Target, a MarR family DNA-binding transcriptional regulator from Klugiella xanthotipulae: MYSTCMRHDLSAIDDALLRLRRIWEAPSRVTTEQGTPIDTSTVLIVDAITRLRYPDGPAHTPVHIAEVATRLDVTPSTASRLVNKAVAIGMVSRTPSPRDPRAAALHLTEEGEKLAHSAQAFREGYLARLVARWSSSELSVFATLLTRFANEGEQIEPSTAPR

Starting binder, a nanobody: QVQLVESGGGLVQPGGRLRLSCAASGFTFSNYIMQWYRQSPGTERELVAAINGGSGSTDYGDSVKGRFTISRDNAKTTVYLEMNSLKPEDTATYYCSAARMLGAYWGRGTQVTVSS

Predicted complex (target, then binder):
């Protein structure tokens, strides 16, 4: 049994998370700031590869379909289809993995790198508008606690240890 | 089908006024941050103004603060940009945008030209 104060706080968090779900329901197609249309799935693939290759700094470890699938919480077959789309439009390339020649290592092309940077800048701008009136102290505490909360959620996923 | 249709652009003298409109359809308008961006040839697209869906909180680019006002009418699913004290450097294609975390819809743009 948890306290009445804790119960109210958990209820508020629950409500907030359910309401926030809508901001992640992206359109199937989006347009870059330069006016170029692109599938939202391509942006997610490019972001996943960017994040996975820099878990603790330099990108030394090849990124594979399995890690992308885990990061995006989709099946390996779905991840493969999304990666194939990103390859077809020139954002991602495949090479045989040095550690397992039967697996494909994924890399961003020059255009994929530009998209990753542009998409991350867009998301940071969106967040800045949401928190525009927050103090720096409030934002710092929120970032710390939200990151810790997200890490606890990932402990349920066997392949998503924090890096 | 998502549509963002800008209107109200045109040719105006320095010091003049224009009001841009962007009619939106095909999505839940009140859930999106509505924005105006502009782009001149040879430059990157820059934020002009933004208005949050829930709070109605606004933000403006430094070069337009005090001269431009963004507003929205959720019942008409329309966002507006009131432009006053226009300067030649305001000449650009103005784009309406509807944004969420992962991306935005964009309109085709409307031309604003400020010249003497």
């Amino acid at each position: 049994m948890y306290s009445t104060c804790m119960r109210h706080d958990l209820s508020a968090i629950d409500d907030a998370l359910l309401r926030l779900r809508r901001i992640w329901e992206a359109p199937s197609r989006v347009t870059t700031e330069q006016g170029t249309p692109i599938d939202t799935s391509t942006v997610l693939i490019v972001d996943a590869i960017t994040r996975l290759r820099y878990p603790d700094g330099p990108a030394h470890t090849p990124v594979h379909i399995a890690e992308v699938a885990t990061r995006l919480d989709v099946t390996p077959s779905t991840a493969s289809r999304l990666v194939n789309k990103a390859v077809a439009i020139g954002m991602v390339s495949r090479t045989p993995s040095p550690r397992d020649p039967r697996a494909a290592a994924l890399h961003l092309t020059e255009e994929g790198e530009k998209l990753a940077h542009s998409a991350q800048a867009f998301r940071e701008g969106y967040l800045a508008r949401l928190v525009a009136r927050w103090s720096s102290s409030e934002l710092s505490v929120f970032a710390t606690l939200l990151t810790r909360f997200a890490n606890e959620g990932e402990q349920i996923e066997p392949s998503t240890a924090p890096r | 089908q998502v549509q963002l249709v800008e209107s109200g652009g045109g040719l105006v003298q320095p010091g003049g006024r224009l009001r841009l409109s962007c009619a939106a359809s095909g999505f839940t308008f009140s859930n999106y941050i509505m924005q105006w961006y502009r782009q001149s040839p040879g430059t990157e697209r820059e934020l002009v103004a933004a208005i949050n869906g829930g709070s109605g909180s606004t933000d403006y680019g430094d070069s337009v603060k005090g001269r431009f006002t963004i507003s929205r009418d959720n019942a008409k699913t329309t966002v507006y940009l009131e432009m006053n004290s226009l300067k030649p450097e305001d000449t650009a294609t103005y784009y309406c945008s509807a944004a969420r975390m992962l991306g935005a819809y964009w309109g085709r743009g409307t031309q604003v030209t400020v010249s003497s």

The site is mostly helical, taking in target residues R19, L20, R22, I23, W24, T40, L44, F122, R123, Y126, L127, R129 and L130, along with loop residues E25, A26, P27 and R133 and strand residue V30. Numbering runs sequentially along each chain and follows no antibody scheme. All structures and binding outcomes here are computed, with no experiment behind them.

Each variant is made from the current lead and compared with it. Mutated residues always belong to the binder. The first lead is the starting nanobody, which the modelling cannot place reliably on the target.

## Variant 1: N31->W

N31, in CDR1, has no dependable contacts. Is the N31->W variant expected to bind less well than the current lead?

Prediction: No, about as well. The tryptophan only grazes target Y126, apparently too little to matter, and is not kept.

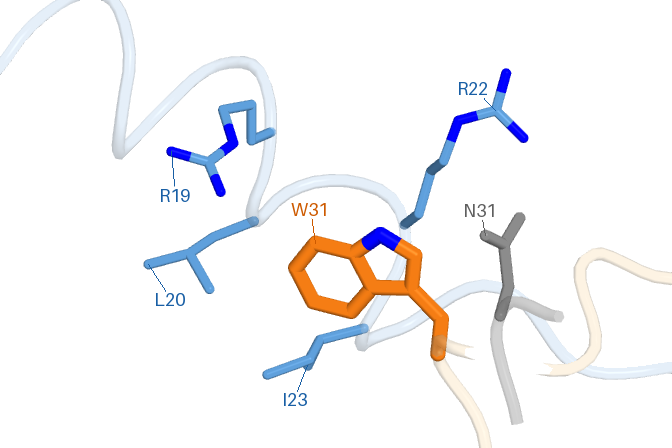
N31->W near target R19, L20, R22 and I23, with the old side chain gray, the new one orange and target residues blue. These views use one predicted model apiece and draw its polar contacts as dashes; the description keeps to bonds found in a majority of the models.

## Variant 2: L102->Y

L102, in CDR3, has no established partner. Does L102->Y make a better, worse or equivalent binder?

Prediction: A worse binder. The placement stays uncertain, so contacts cannot explain why the larger aromatic side chain does poorly.

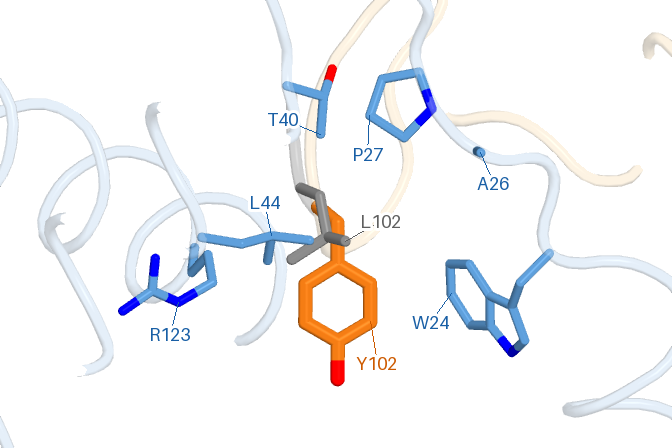
L102->Y beside target W24, A26, L44 and R123.

## Variant 3: G103->P

G103, also in CDR3, has no reliable contacts. True or false: G103->P would favor binding?

Prediction: False; it would disfavor binding. No clear pose emerges. Proline restricts the backbone and may deny the loop a shape that glycine allows.

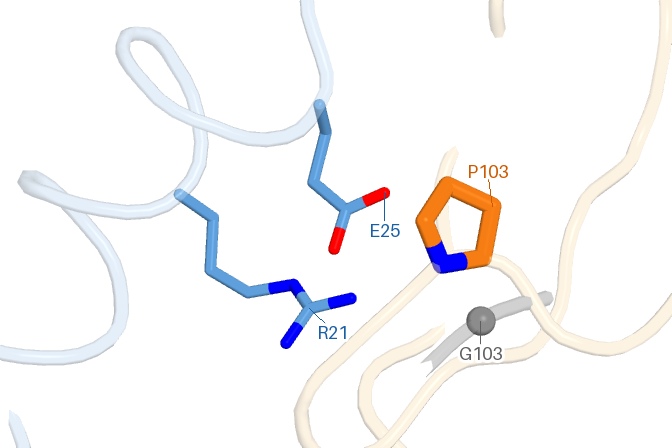
G103->P with target R21 and E25.

## Variant 4: N31->S/A104->L/Y105->R

These mutations span CDR1 and CDR3, with no contacts yet assigned. Does binding rise after N31->S/A104->L/Y105->R?

Prediction: No, it falls. The binder is still unplaced, and no single mutation can be blamed.

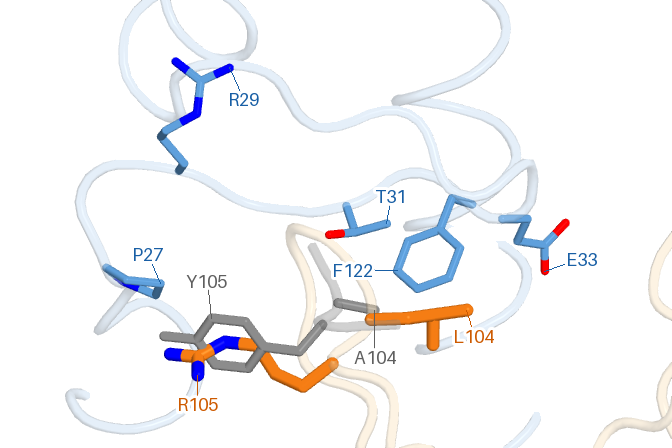
A104->L/Y105->R near target P27, R29 and F122.

## Variant 5: N31->Y/L102->Q

Neither original residue has a known partner. How does N31->Y/L102->Q, adding a ring to CDR1 and a polar amide to CDR3, rate for binding?

Prediction: Harmful, most likely. With the pose unresolved, the cause is unclear.

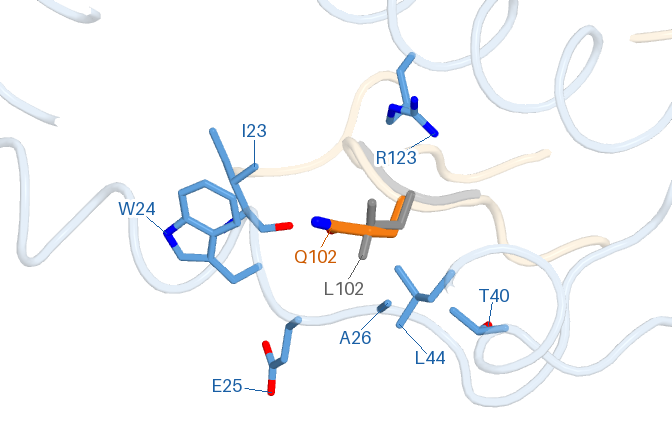
L102->Q among target I23, W24, T40 and L44.

## Variant 6: L102->A

This mutation trims L102, whose contacts are undefined, to a methyl group. Does the L102->A variant bind less well than the current lead?

Prediction: Yes, less well, again with no settled pose. Since tyrosine also does worse, leucine's intermediate size may suit this position.

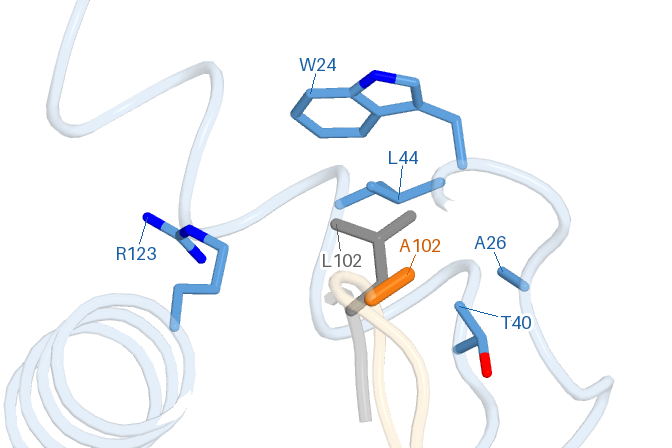
L102->A facing target W24, T40 and L44.

## Variant 7: F27->H

F27, in CDR1, has no dependable contacts, and histidine offers a smaller, more polar ring. Is F27->H better, worse or equivalent?

Prediction: A far better binder, and the new lead. The nanobody now takes a defined position, with CDR3 against target I23, W24 and Y126. Binder H27 itself makes no lasting contact, so the effect is presumably indirect, perhaps through the shape of CDR1.

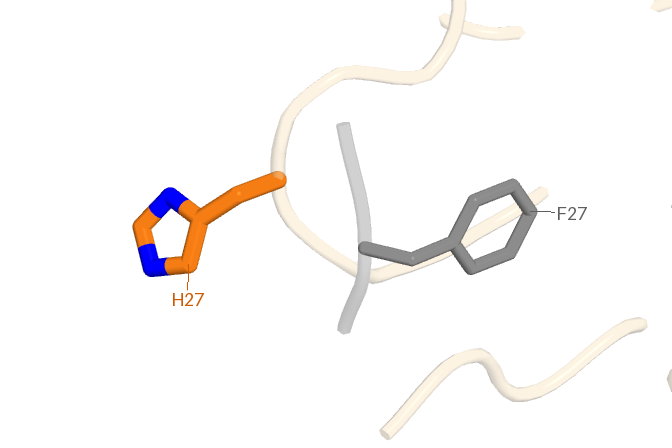
F27->H, with no target residue close enough to draw.

## Variant 8: M101->F

M101, in CDR3, rests against target I23, W24, R123, Y126 and L127, and its backbone hydrogen-bonds to that of I23. True or false: M101->F would favor binding?

Prediction: False; binding would be about the same, and methionine stays. Phenylalanine keeps the same partners and hydrogen bond, suggesting that this largely nonpolar pocket accepts either side chain.

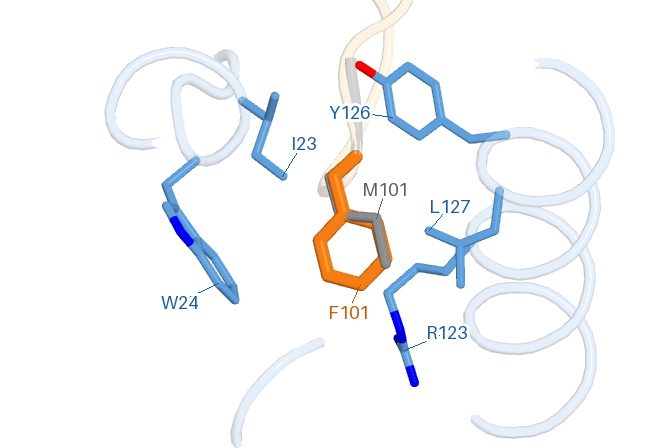
M101->F among target I23, W24, R123, Y126 and L127.

## Variant 9: M101->V/L102->F/Y105->Q

M101 occupies its pocket, L102 touches target W24, and Y105 lies against target P27. Does binding rise after M101->V/L102->F/Y105->Q?

Prediction: No, it falls sharply, and the defined pose is lost. Valine may be too short for the pocket, and glutamine has no ring to lay on proline, but the effects cannot be separated.

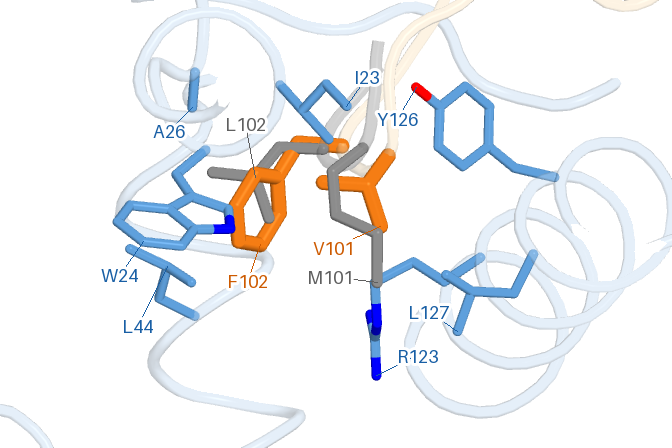
M101->V/L102->F near target I23, W24, L44 and Y126.

## Variant 10: I33->L/R100->Q/Y105->K

I33, in CDR1, contacts target Y126 and R129. R100, in CDR3, packs against target R22, hydrogen-bonds to its backbone and forms a salt bridge with E25. Y105 covers target P27. How does I33->L/R100->Q/Y105->K rate?

Prediction: Very harmful, most likely. The binder can no longer be placed reliably. Losing the salt bridge, losing the tyrosine ring and reshaping position 33 could each contribute.

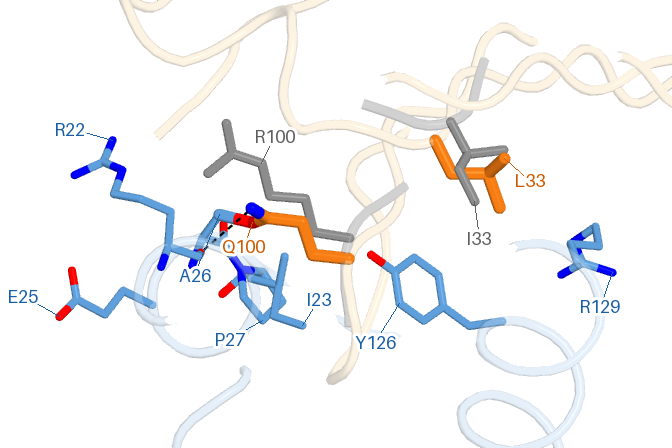
I33->L/R100->Q near target R22, E25, Y126 and R129.

## Variant 11: L102->F

L102 sits against target W24. Does the L102->F variant bind less well than the current lead?

Prediction: Yes, less well. Phenylalanine reaches target L44 and R123 as well as W24, but binder M101 loses its packing against target I23. The ring may gain its contacts by displacing its neighbor.

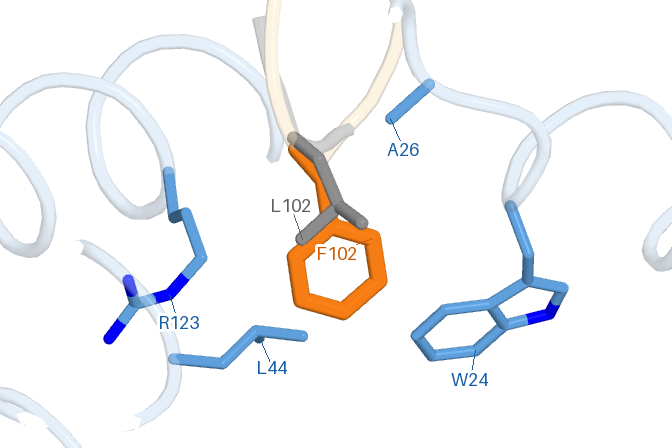
L102->F beside target W24, A26, L44 and R123.

## Variant 12: S57->W/A99->P

S57, in CDR2, just brushes target R133, as A99, in CDR3, does target F122 and Y126. Is S57->W/A99->P better, worse or equivalent?

Prediction: A better binder, and both mutations carry forward. W57 lies against target A132 and R133, and P99 against target Y126. Binder Y32 and R100 gain packing on target R22 and E25 respectively, and binder Y105 hydrogen-bonds to the backbone of target A26. Tryptophan offers arginine a broad aromatic face, and proline may stiffen CDR3, though neither is tested alone.

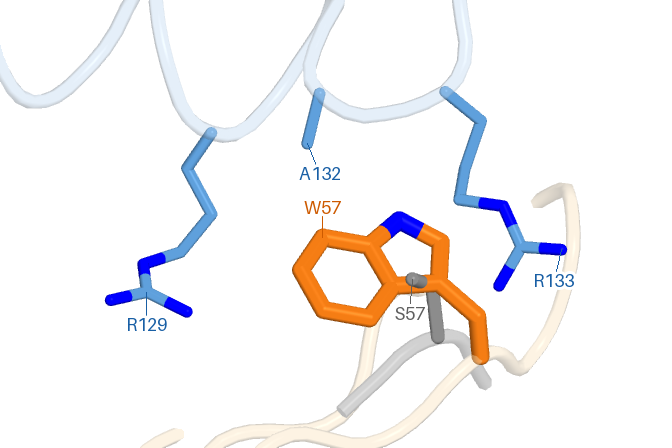
S57->W near target R129, A132 and R133.

## Variant 13: I33->W/M101->I/Y105->I

I33 touches target Y126, R129 and L130. M101 holds its pocket and backbone bond, while Y105 covers target A26 and P27 and bonds to the A26 backbone. True or false: I33->W/M101->I/Y105->I would favor binding?

Prediction: False; it would strongly disfavor binding, leaving no reliable pose. All three replacements are hydrophobic, which suggests that shape and hydrogen bonding matter too.

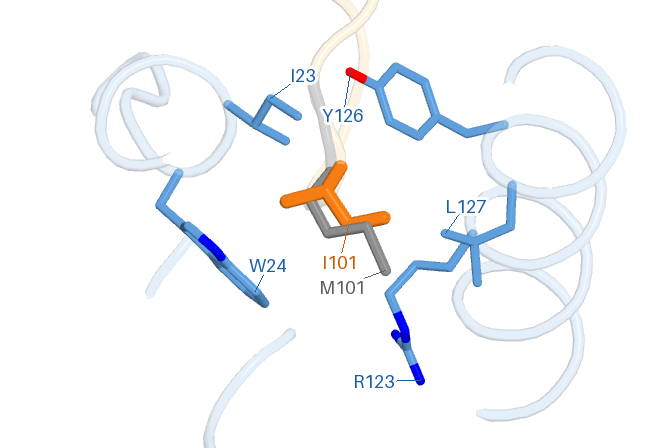
M101->I among target I23, W24, Y126 and L127.

## Variant 14: R100->K/L102->W/G103->L

R100 contacts target I23 and E25, L102 contacts target W24 and L44, and G103 skims target P27, V30 and F122. Does binding rise after R100->K/L102->W/G103->L?

Prediction: No, it falls sharply. K100 only grazes target F122 and Y126. W102 spreads over target A26, P27, V30, T40, L44 and R123 but leaves W24, and L103 meets P27. Binder M101 loses its backbone bond, and binder Y32 and P99 lose their packing on target R22 and Y126. The added bulk probably pushes CDR3 out of position.

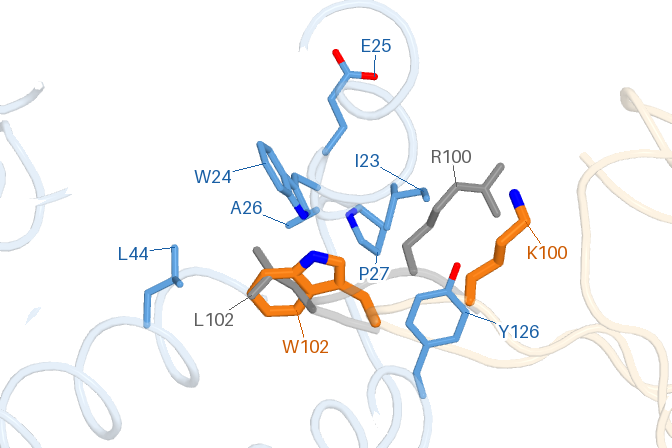
R100->K/L102->W near target I23, W24, E25 and P27.

## Variant 15: Y105->R

Y105 lies over target A26 and P27 and hydrogen-bonds to the A26 backbone. How does Y105->R rate?

Prediction: Very harmful, most likely. This mutation alone removes the defined pose. A flexible, charged chain seems a poor substitute for a flat ring against alanine and proline, which fits the decline in every variant that replaces Y105.

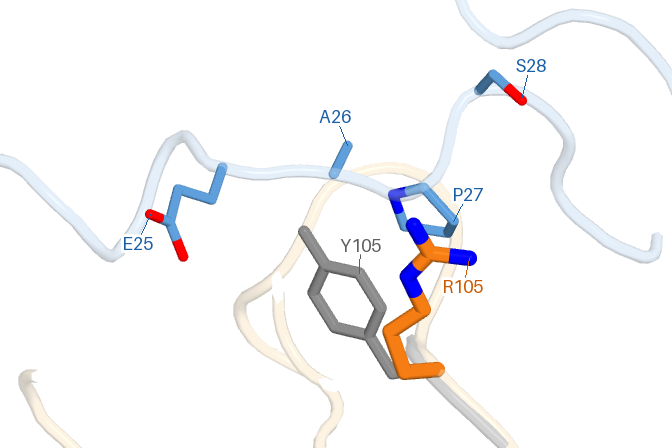
Y105->R beside target E25, A26, P27 and S28.

## Variant 16: N52->D/R100->Q

N52, in CDR2, hydrogen-bonds to the backbone of target R129, and R100 contacts target I23 and E25. Does the N52->D/R100->Q variant bind less well than the current lead?

Prediction: Yes, far less well, with no dependable pose. Aspartate cannot donate a hydrogen bond as asparagine does, and glutamine removes a positive charge near target E25. Either could be responsible.

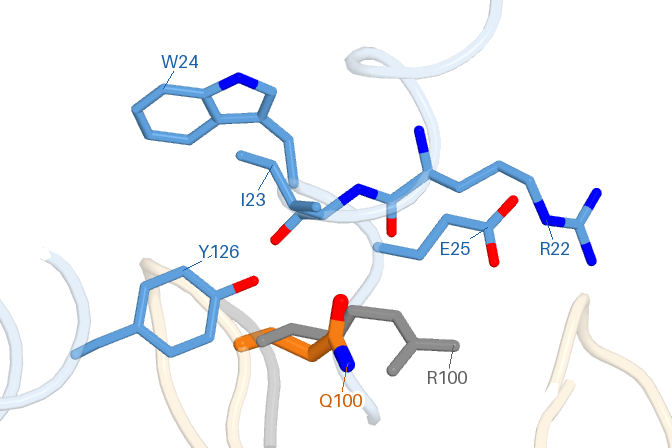
R100->Q near target R22, I23 and E25.

## Variant 17: N31->W/Q35->D/R100->G

In CDR1, N31 barely reaches target R19, and Q35 barely reaches target R129. R100 lies against target I23 and E25. Is N31->W/Q35->D/R100->G better, worse or equivalent?

Prediction: A better binder, and the new lead. W31 packs against target I23, D35 forms a salt bridge with target R129, and G100 only skims target I23, F122 and Y126. Binder L102 gains target A26, while binder A50 and N52 lose their contacts with target R129, and W57 its contact with A132.

Arginine at binder position 100 and the N52 bond are thus dispensable here. Tryptophan, neutral in the starting design, may now use room that glycine frees, but the three mutations share the credit.

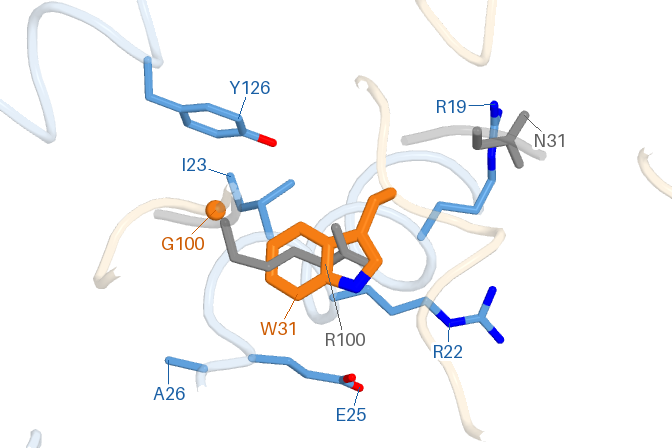
N31->W/R100->G near target R19, R22, I23 and Y126.

## Variant 18: W57->G/M101->F

W57 rests on target R133, and M101 fills its pocket, bonded to the backbone of target I23. True or false: W57->G/M101->F would favor binding?

Prediction: False; it would disfavor binding. G57 hardly reaches R133, and F101 keeps the pocket contacts but loses the hydrogen bond. Binder A104 gains target F122, but P99 loses target Y126, and L102 loses target T40 and L44. Since M101->F alone is neutral in an earlier lead, removing tryptophan is the likelier cause, though this is not isolated.

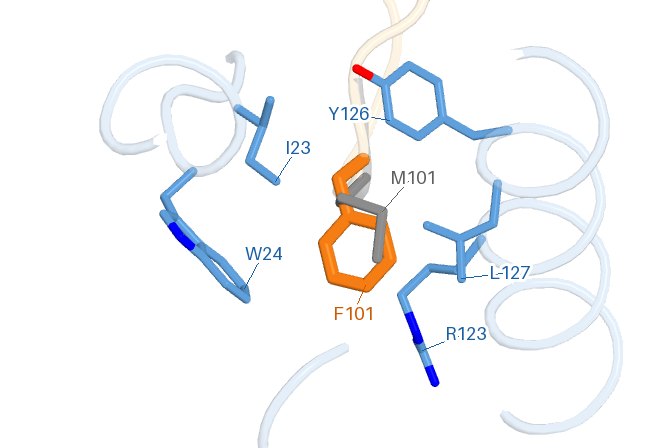
M101->F surrounded by target I23, W24, R123, Y126 and L127.

## What the target wants

The best design is variant 17, carrying F27->H/N31->W/Q35->D/S57->W/A99->P/R100->G. It is predicted to bind far better than the start, with moderate confidence in its interface.

Final sequence: QVQLVESGGGLVQPGGRLRLSCAASGHTFSWYIMDWYRQSPGTERELVAAINGGSGWTDYGDSVKGRFTISRDNAKTTVYLEMNSLKPEDTATYYCSAPGMLGAYWGRGTQVTVSS

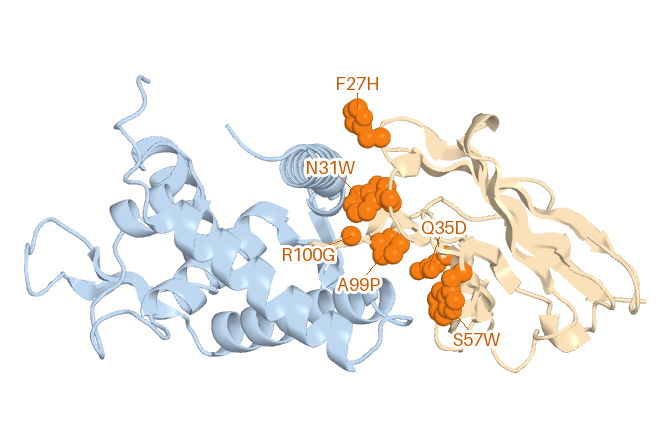
The final complex, with the target pale blue, the binder pale orange and side chains that differ from the start as orange spheres.

The predictions favor a well-fitted, hydrophobic CDR3. Binder position 101 suits methionine, or phenylalanine in one setting, in the pocket of target I23, W24, R123, Y126 and L127, with a backbone bond to I23. Position 102 suits leucine against target W24, A26, T40 and L44, and position 105 suits tyrosine over target A26 and P27.

Around that core, binder W31 and Y32 cover target I23, and Y32 and I33 reach target L130. The favored combinations also place proline at 99 against target Y126, an acid at 35 opposite target R129, tryptophan at 57 on target R133, and glycine at 100. Histidine at binder position 27 gives a large predicted gain without steady contact.

The predictions argue against replacing binder Y105, enlarging or trimming L102, and giving up G103. Branched valine or isoleucine at 101 is suspect too, though seen only in combinations. Extra contacts appear to be a poor trade when they disturb the hold of binder M101 on target I23.